# Substitutions in a minibinder against a molybdopterin synthase sulfur carrier subunit

The target was the molybdopterin synthase sulfur carrier subunit from Ktedonobacterales.

Target sequence: MSDPVKVTATLRLPSTLSAYSGGKSQITVEAATVEQLLDALHKEHPLVWERLCTEQGAIREHVRIFVNNQLISGDEGLKTVLQPGQEVIVLPTTFNV

Starting binder sequence: SNPAANIYRYLIREGAKDDPGAEKELENILDGMPDLTEDELKELARGLVKAIKSGRIKRKYVEALRLAFEVTAWQQGLDADAVIAVFDQVFQ

The predicted pose of the binder on its target:
Amino acid sequence: MSDPVKVTATLRLPSTLSAYSGGKSQITVEAATVEQLLDALHKEHPLVWERLCTEQGAIREHVRIFVNNQLISGDEGLKTVLQPGQEVIVLPTTFNV
Amino acid sequence: SNPAANIYRYLIREGAKDDPGAEKELENILDGMPDLTEDELKELARGLVKAIKSGRIKRKYVEALRLAFEVTAWQQGLDADAVIAVFDQVFQ
């Protein structure tokens, strides 16, 4: 079993979420997978993390995550390996709320 | 073909999924968004704002449109805040 190497990735936050990051529209993280990125977010930006994840650590139903412009989903999505310089985009999908 | 289009198309489909006529119209208007210059993108946004103010496009789609433009600006390396600020005109 190989352990993926942590890379520098950019997490992009739309304006609807930037209030929870202290106004930042992007956050740089070191992570090997989407799951590790969310763990780092939980540690470094807990208010953003709370908007994206349930208390159990699952991604909220109304949240979509894109890696390299591709929607990830389910448990397999969390295991998505990140490549250096990749953008990870988190979007709320419940418009008008 | 252009992976950059995946996200804004997803946003429009999710935002308008309960109104297939609006979904199709918005997808047609926004076709080719990832190939636009910053000035062209702002001009498209201004046209959408006018359509929203006139009632041609429902105001409830403003947030889906704003997100679509924000993501498109990011993917092109543009100033997303400058692009999405055009949508503030909806409330003027």

All structures and outcomes described here were predicted computationally, and none was tested by experiment.

1. Pro3Thr with Glu70Arg gave a far worse predicted binder. In the starting design, Pro3 of helix 1 only grazed the target's Asn69, while Glu70 of helix 4 lay against target Pro14 and hydrogen-bonded to the backbone of target Ser15. Arginine probably could not replace the carboxylate as an acceptor, but the mutant could not be placed reliably on the target, and neither substitution was isolated. The starting sequence remained the working design.

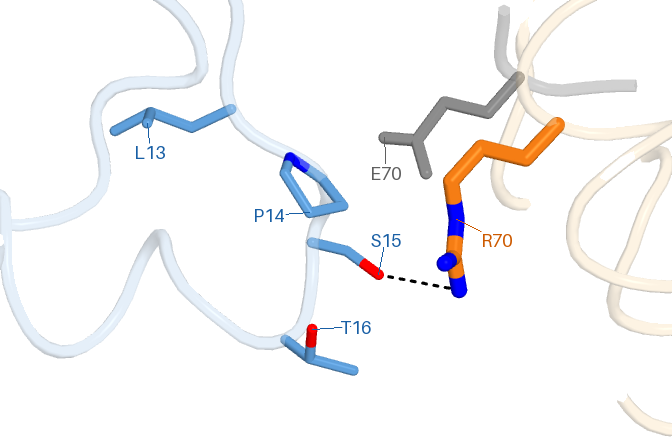
Glu70Arg beside target Leu13, Pro14, Ser15 and Thr16, with the old side chain in gray, the new one in orange and target residues in blue. Each close-up shows one of several predicted models, with close polar atoms joined by dashes; only those that persist from model to model count as bonds in the text.

2. According to the prediction, Ile7Phe with Ala64Ile made the binder much worse at holding the target. Ile7 in helix 1 had rested against the target's Phe66 and Asn69, and Ala64 in helix 4 against its Phe95. Both replacements added bulk and may have crowded these contacts, although no dependable complex emerged to show it. Both were discarded.

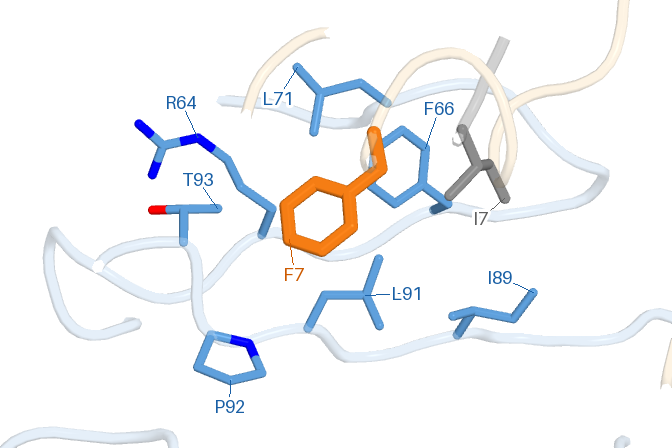
Ile7Phe near target Phe66, Ile89 and Leu91, with the mutant laid onto the earlier design's pose.

3. What Asn6Gly and Val71Phe produced was far weaker predicted binding. Asn6 had hydrogen-bonded to the backbone of target Asn69, and Val71 had met Leu91 on a target strand. Glycine has no side chain to form that bond and tends to loosen helices, while phenylalanine needs more room than valine. Either could explain the uncertain placement of this mutant, which was dropped.

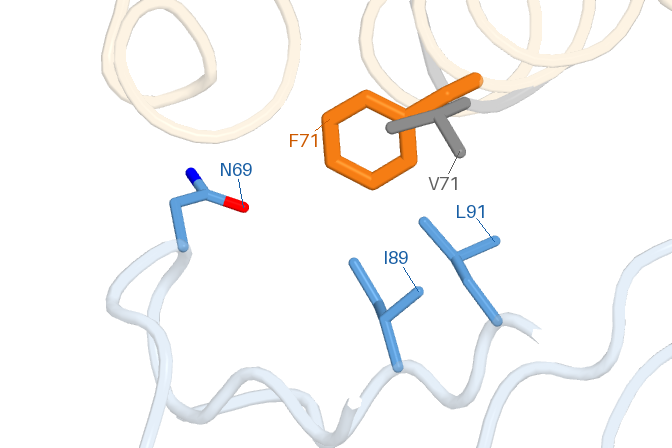
Val71Phe with target Asn69, Ile89 and Leu91.

4. Tyr10Trp was a downgrade to predicted binding and was not kept. Tyr10, in helix 1, had lain across the target's Arg64, Phe66 and Leu71 while hydrogen-bonding to that arginine. Tryptophan is also aromatic, but it is larger and lacks the hydroxyl. The mutant had no well-defined position on the target, suggesting that aromatic character alone was insufficient.

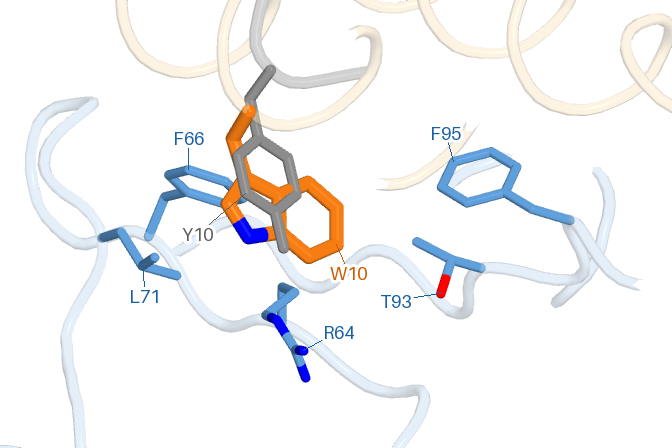
Tyr10Trp among target Arg64, Phe66, Leu71, Thr93 and Phe95.

5. The Trp74Glu mutant was predicted to bind far worse than the working design and was rejected. Trp74, in helix 4, had covered the target's Arg12, Leu13, Pro14 and Ile89, and without it no reliable arrangement was found. In this sequence the binder apparently depended on the broad indole ring, whose nonpolar surface glutamate could not supply.

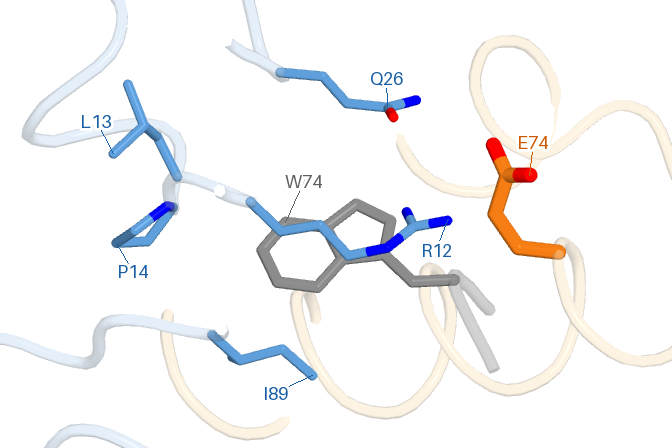
Trp74Glu with target Arg12, Leu13, Pro14, Gln26 and Ile89.

6. Glu70Val on its own gave a much worse predicted binder, with no trustworthy binding geometry, and was set aside. Valine might still touch target Pro14, but cannot hydrogen-bond to the backbone of target Ser15. Together with the arginine mutant, this suggested that position 70 needed an acceptor able to reach the start of that target helix.

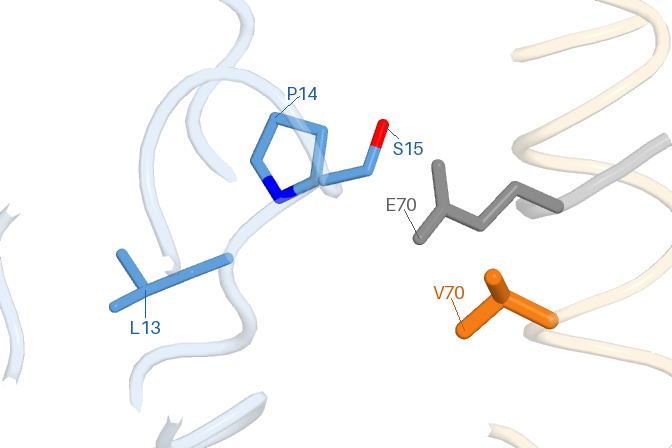
Glu70Val beside target Leu13, Pro14 and Ser15.

7. According to the prediction, Lys60Pro with Ala64Gly left the binder worse at holding the target. Lys60 had made no persistent contact, whereas Ala64 had touched target Phe95. Glycine removed the contacting methyl group, and both replacements can destabilize a helix, here helix 4. The complex was too uncertain to separate these possibilities, and neither was retained.

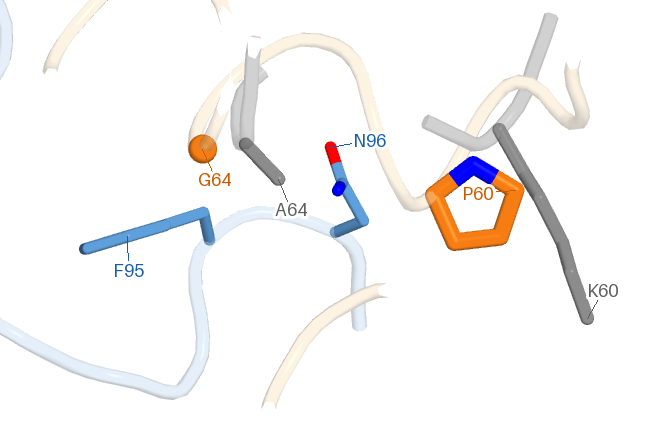
Ala64Gly and Lys60Pro near target Phe95 and Asn96.

8. Ala64Asp and Trp74Glu together produced far weaker predicted binding and were not adopted. Acidic groups replaced the alanine next to target Phe95 and the tryptophan over target Arg12, Leu13, Pro14 and Ile89, leaving no credible complex. Because Trp74Glu alone had already caused a large decline, this mutant said little about the aspartate.

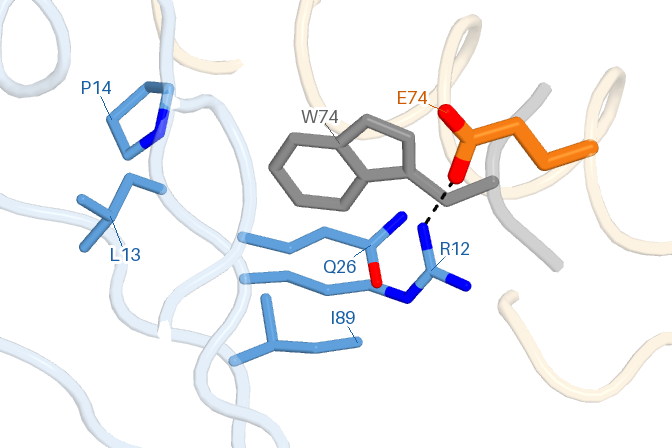
Trp74Glu facing target Arg12, Leu13, Pro14, Gln26 and Ile89.

9. Leu11Met with Glu14Leu amounted to a severe downgrade in predicted binding. In helix 1, Leu11 had contacted the target's Leu91 and Phe95, and Glu14 had also leaned on Phe95. Nonpolar replacements might seem suited to such partners, yet the mutant could not be positioned reliably. The contacts offered no clear explanation, and the working design was unchanged.

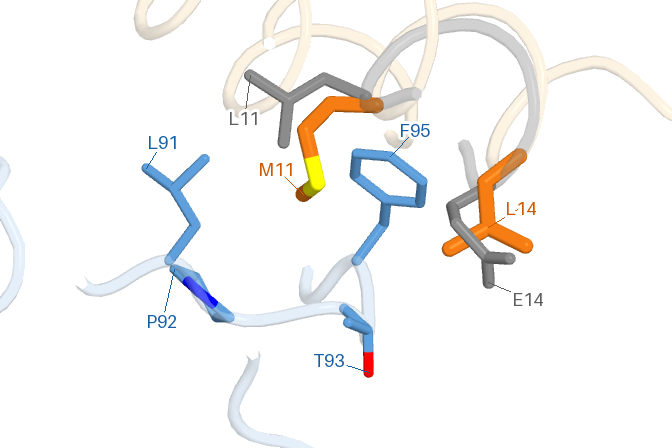
Leu11Met and Glu14Leu with target Leu91, Pro92, Thr93 and Phe95.

10. The mutant carrying Ala64Asp and Thr72Ile was predicted to bind better than the working design, and replaced it. Where alanine had only touched target Phe95, Asp64 lay against both Thr94 and Phe95 and hydrogen-bonded to the side chain and backbone of Thr94. A short carboxylate suits the exposed donors of such a loop. Position 72 had no lasting target contact before or after, so the aspartate was the likelier cause, though it was not tested alone.

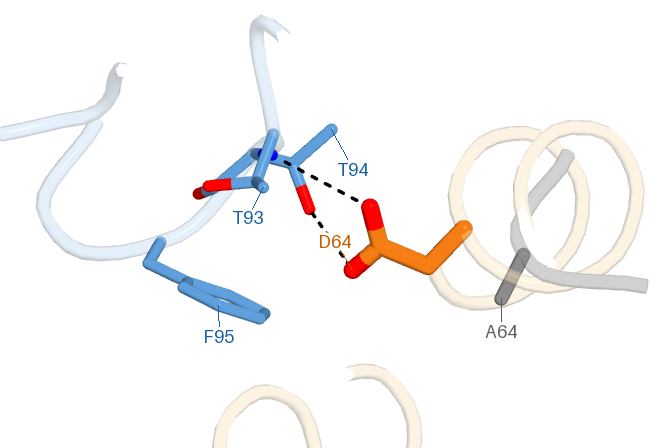
Ala64Asp beside target Thr93, Thr94 and Phe95.

11. Ala4Leu with Trp74Glu yielded a far worse predicted binder, and both were discarded. Ala4, early in helix 1, had not engaged the target consistently, while Trp74 had sat over the surface around target Arg12 and Pro14. No dependable complex remained. The binder may still have relied on the tryptophan, although harm from the leucine could not be excluded.

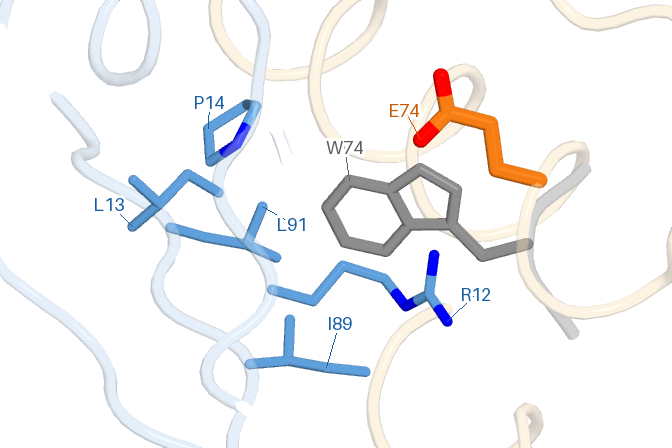
Trp74Glu with target Arg12, Leu13, Pro14, Ile89 and Leu91.

12. According to the prediction, Gly15Ser with Glu23Lys made the binder better at holding the target, and both entered the working design. Gly15 of helix 1 had only brushed target Phe95, whereas serine settled against it. Position 23, in helix 2, had no regular target contact with either residue. Elsewhere, the binder's Arg66 gained a hydrogen bond to the target's Ser15. The added contacts or a steadier helix 1 may have helped, but the two substitutions were not separated.

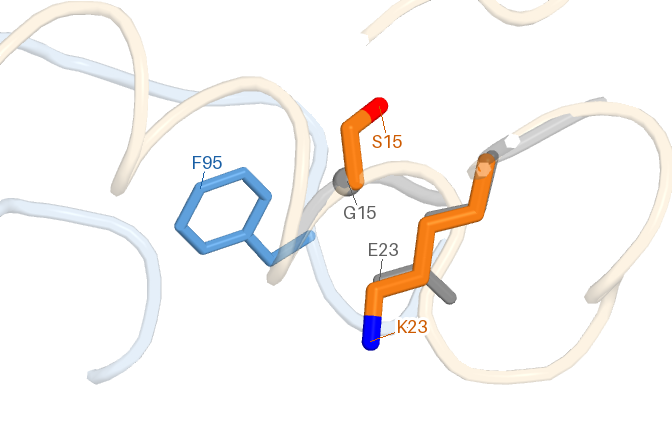
Gly15Ser and Glu23Lys, shown with target Phe95.

13. What Pro3Ile and Tyr10Phe produced was much weaker predicted binding, without a reliable complex. Pro3 had been resting on target Asn69, and Tyr10 on target Arg64, Phe66, Leu71 and Phe95. Phenylalanine kept the ring but lacked the hydroxyl for hydrogen bonding to Arg64. That loss was consistent with the tryptophan result, though replacing the proline may also have mattered. Neither was kept.

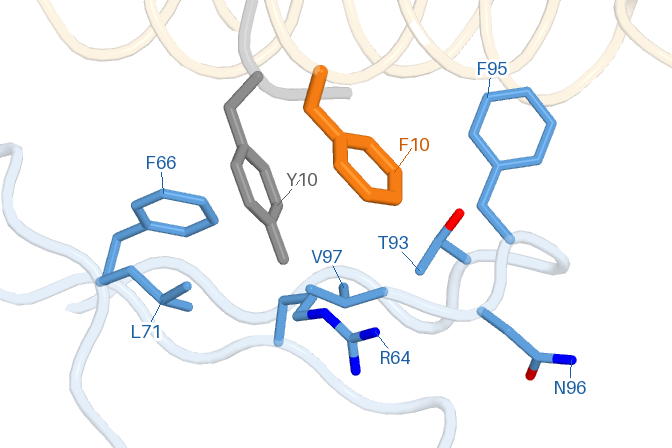
Tyr10Phe among target Arg64, Phe66, Leu71 and Phe95.

14. Ile7Phe with Glu70Val was a large downgrade to predicted binding and was rejected. It enlarged the side chain facing target Phe66 and Asn69 and removed the acceptor for the backbone of target Ser15, and the binder's position became uncertain. Glu70Val had been damaging alone in the starting sequence, so the phenylalanine could not be judged independently.

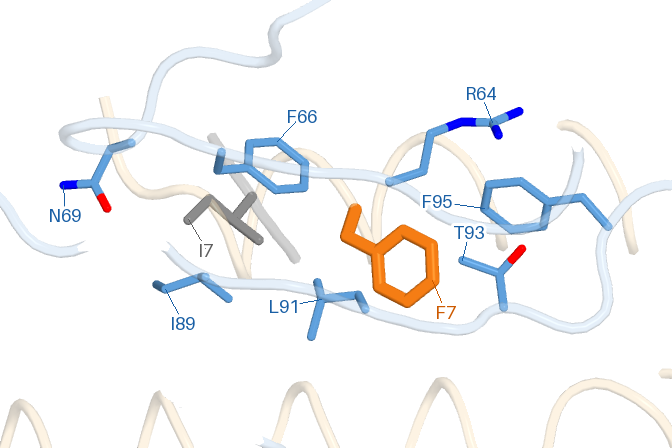
Ile7Phe near target Phe66, Asn69 and Ile89, with the mutant laid onto the earlier design's pose.

15. The Gln75Met mutant was predicted to bind far worse than the working design and was not taken forward. Gln75, in helix 4, had hydrogen-bonded to target Asn69. Methionine is similar in length but has no amide, and no convincing complex was obtained. With the binder seated as it then was, that polar link appeared to be important.

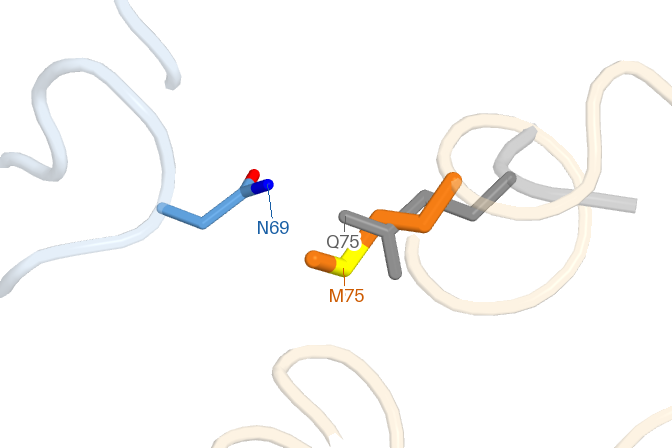
Gln75Met beside target Asn69.

16. Trp74Glu, introduced alone into the current working design, gave a better predicted binder and was retained. Tryptophan had covered target Arg12, Leu13, Pro14 and Leu91; glutamate only grazed target Arg12 and Ser25, and the binder shifted. Its Lys17 and Lys60 gained hydrogen bonds to the backbones of target Phe95 and Val97, respectively, and its Leu11 moved from target Leu91 to Phe95. Binder Ser15 lost contact with Phe95, and binder Arg66 lost its bond to target Ser15. The benefit therefore seemed to come from the new seating rather than from the glutamate's own contacts. The substitutions accumulated by then may have made accessible an arrangement that earlier Trp74Glu mutants could not sustain.

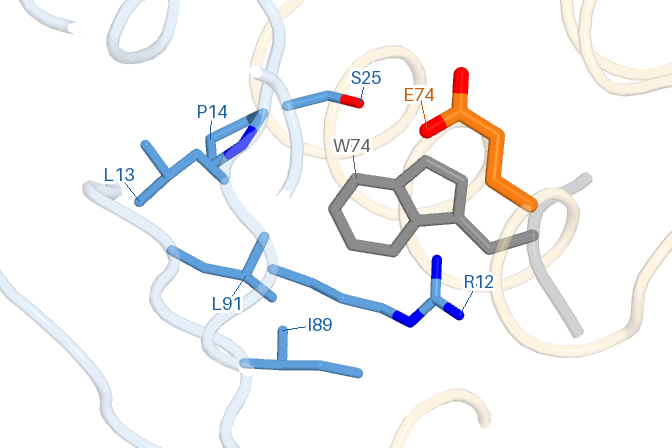
Trp74Glu with target Arg12, Leu13, Pro14, Ser25, Ile89 and Leu91.

17. According to the prediction, Asn6Ile made the binder far worse at holding the target, and it was dropped. Asn6 by then only skimmed the target's Asn69 and Gln70, yet the mutant had no dependable placement. Such slight contacts did not explain so large an effect, although a branched nonpolar group may sit poorly beside this polar loop.

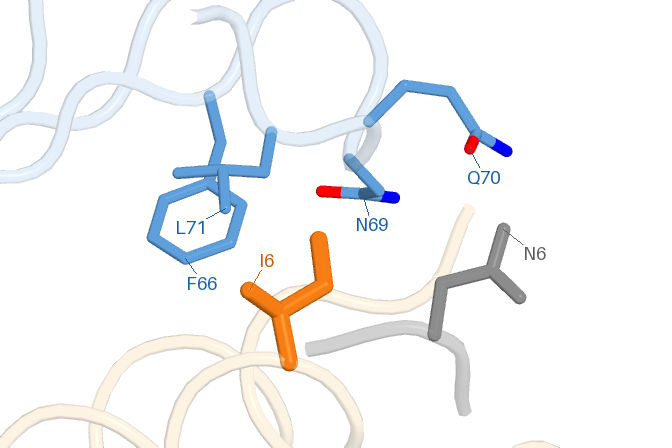
Asn6Ile near target Phe66, Asn69, Gln70 and Leu71, with the mutant laid onto the earlier design's pose.

18. Leu67Gln, Glu74Gln and Gln75Met, all in helix 4, produced tighter predicted binding and joined the working design. Leu67 had touched target Pro14 and Thr16; glutamine kept the Pro14 contact and hydrogen-bonded to Thr16 and the backbone of target Pro92, as suits an amide that both donates and accepts. Gln74, like the glutamate, scarcely reached target Arg12. Gln75 had contacted that arginine and bonded to target Asn69 and Glu87, whereas Met75 gave up the bonds to lie along target Arg12, Glu87 and Ile89. Binder Val71 also gained contact with Arg12. Methionine, harmful earlier, may have found a suitable surface once the tryptophan was gone, but no single substitution could be credited.

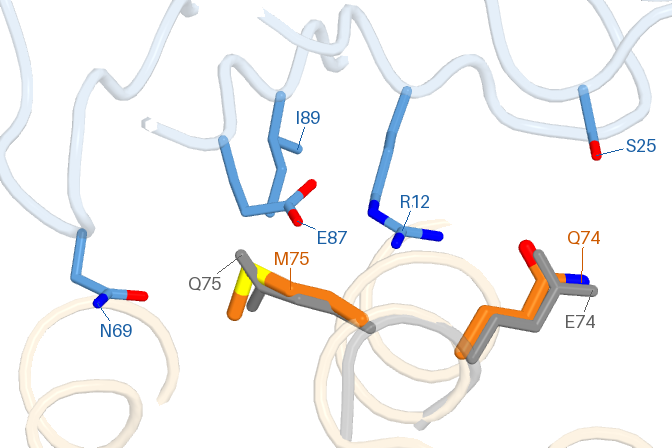
Gln75Met and Glu74Gln with target Arg12, Ser25, Asn69, Glu87 and Ile89.

19. Ala4Leu, Ser54Ala and Gln67Ala together were a major downgrade to predicted binding and were not adopted. Leu4 made fuller contact with target Asn69 than alanine had, and position 54, in helix 3, remained without a consistent partner. Ala67 still touched target Pro14 but lost the hydrogen bonds to target Thr16 and Pro92, and binder Val71 parted from target Leu91. Removing the amide was the most plausible cause, though it was not isolated.

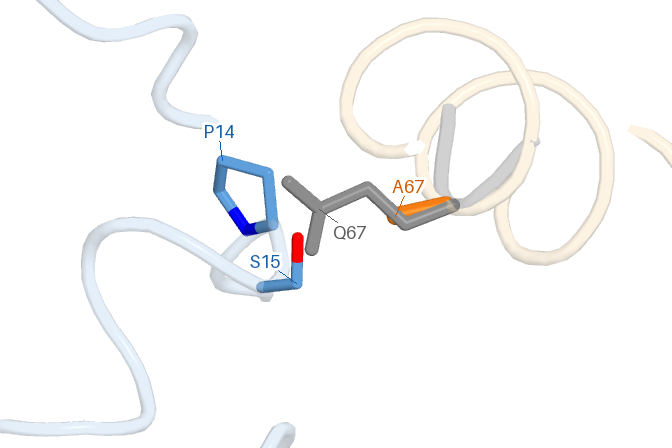
Gln67Ala near target Pro14 and Ser15, with the previous binder laid onto the new pose.

The best design overall was mutant 18, which differed from the start by Gly15Ser, Glu23Lys, Ala64Asp, Leu67Gln, Thr72Ile, Trp74Gln and Gln75Met. It was predicted to bind far better than the starting design, through a confidently modelled interface.

Final binder sequence: SNPAANIYRYLIRESAKDDPGAKKELENILDGMPDLTEDELKELARGLVKAIKSGRIKRKYVEDLRQAFEVIAQMQGLDADAVIAVFDQVFQ

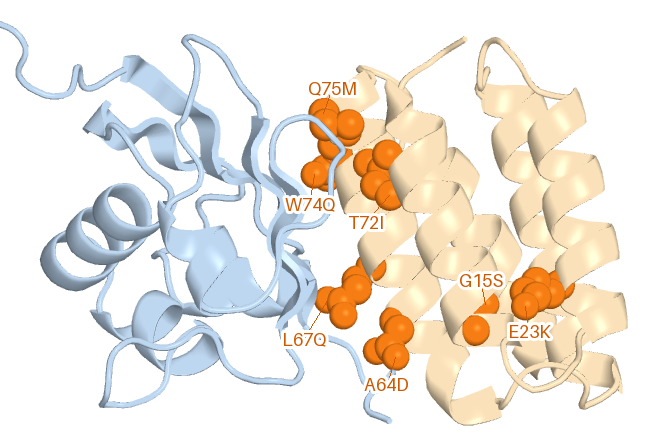
The whole final complex, with the target in pale blue, the binder in pale orange and side chains that differ from the start as orange spheres.

The predictions favored a binder that engaged this target through helices 1 and 4. On helix 1, they favored Ile7 against the target's Phe66 and Asn69, and tyrosine at position 10, with a ring to cover target Phe66 and Leu71 and a hydroxyl for target Arg64. The target's Phe95 was a focus of the interface, surrounded by binder Tyr10, Leu11, Glu14, Tyr61 and Asp64, with binder Lys17 bonding to its backbone.

On helix 4, they favored hydrogen-bonding side chains opposite the target's polar groups: aspartate at 64 for Thr94, glutamine at 67 for Thr16 and the Pro92 backbone, and glutamate at 70 for Ser15. Small to medium nonpolar residues completed this face, with binder Ala68 and Val71 against target Leu91, and Val71 and Met75 against target Arg12 and Ile89.

The predictions argued against removing the acceptor at binder position 70 or replacing Tyr10 or Asn6. Mutants with phenylalanine at 7 or 71, or alanine at 67, also fared poorly, although each carried other substitutions. The preferences at 74 and 75 depended on context: a polar residue at 74 was favored only after other substitutions had accumulated, and methionine at 75 only in the reseated binder, alongside Gln67 and Gln74.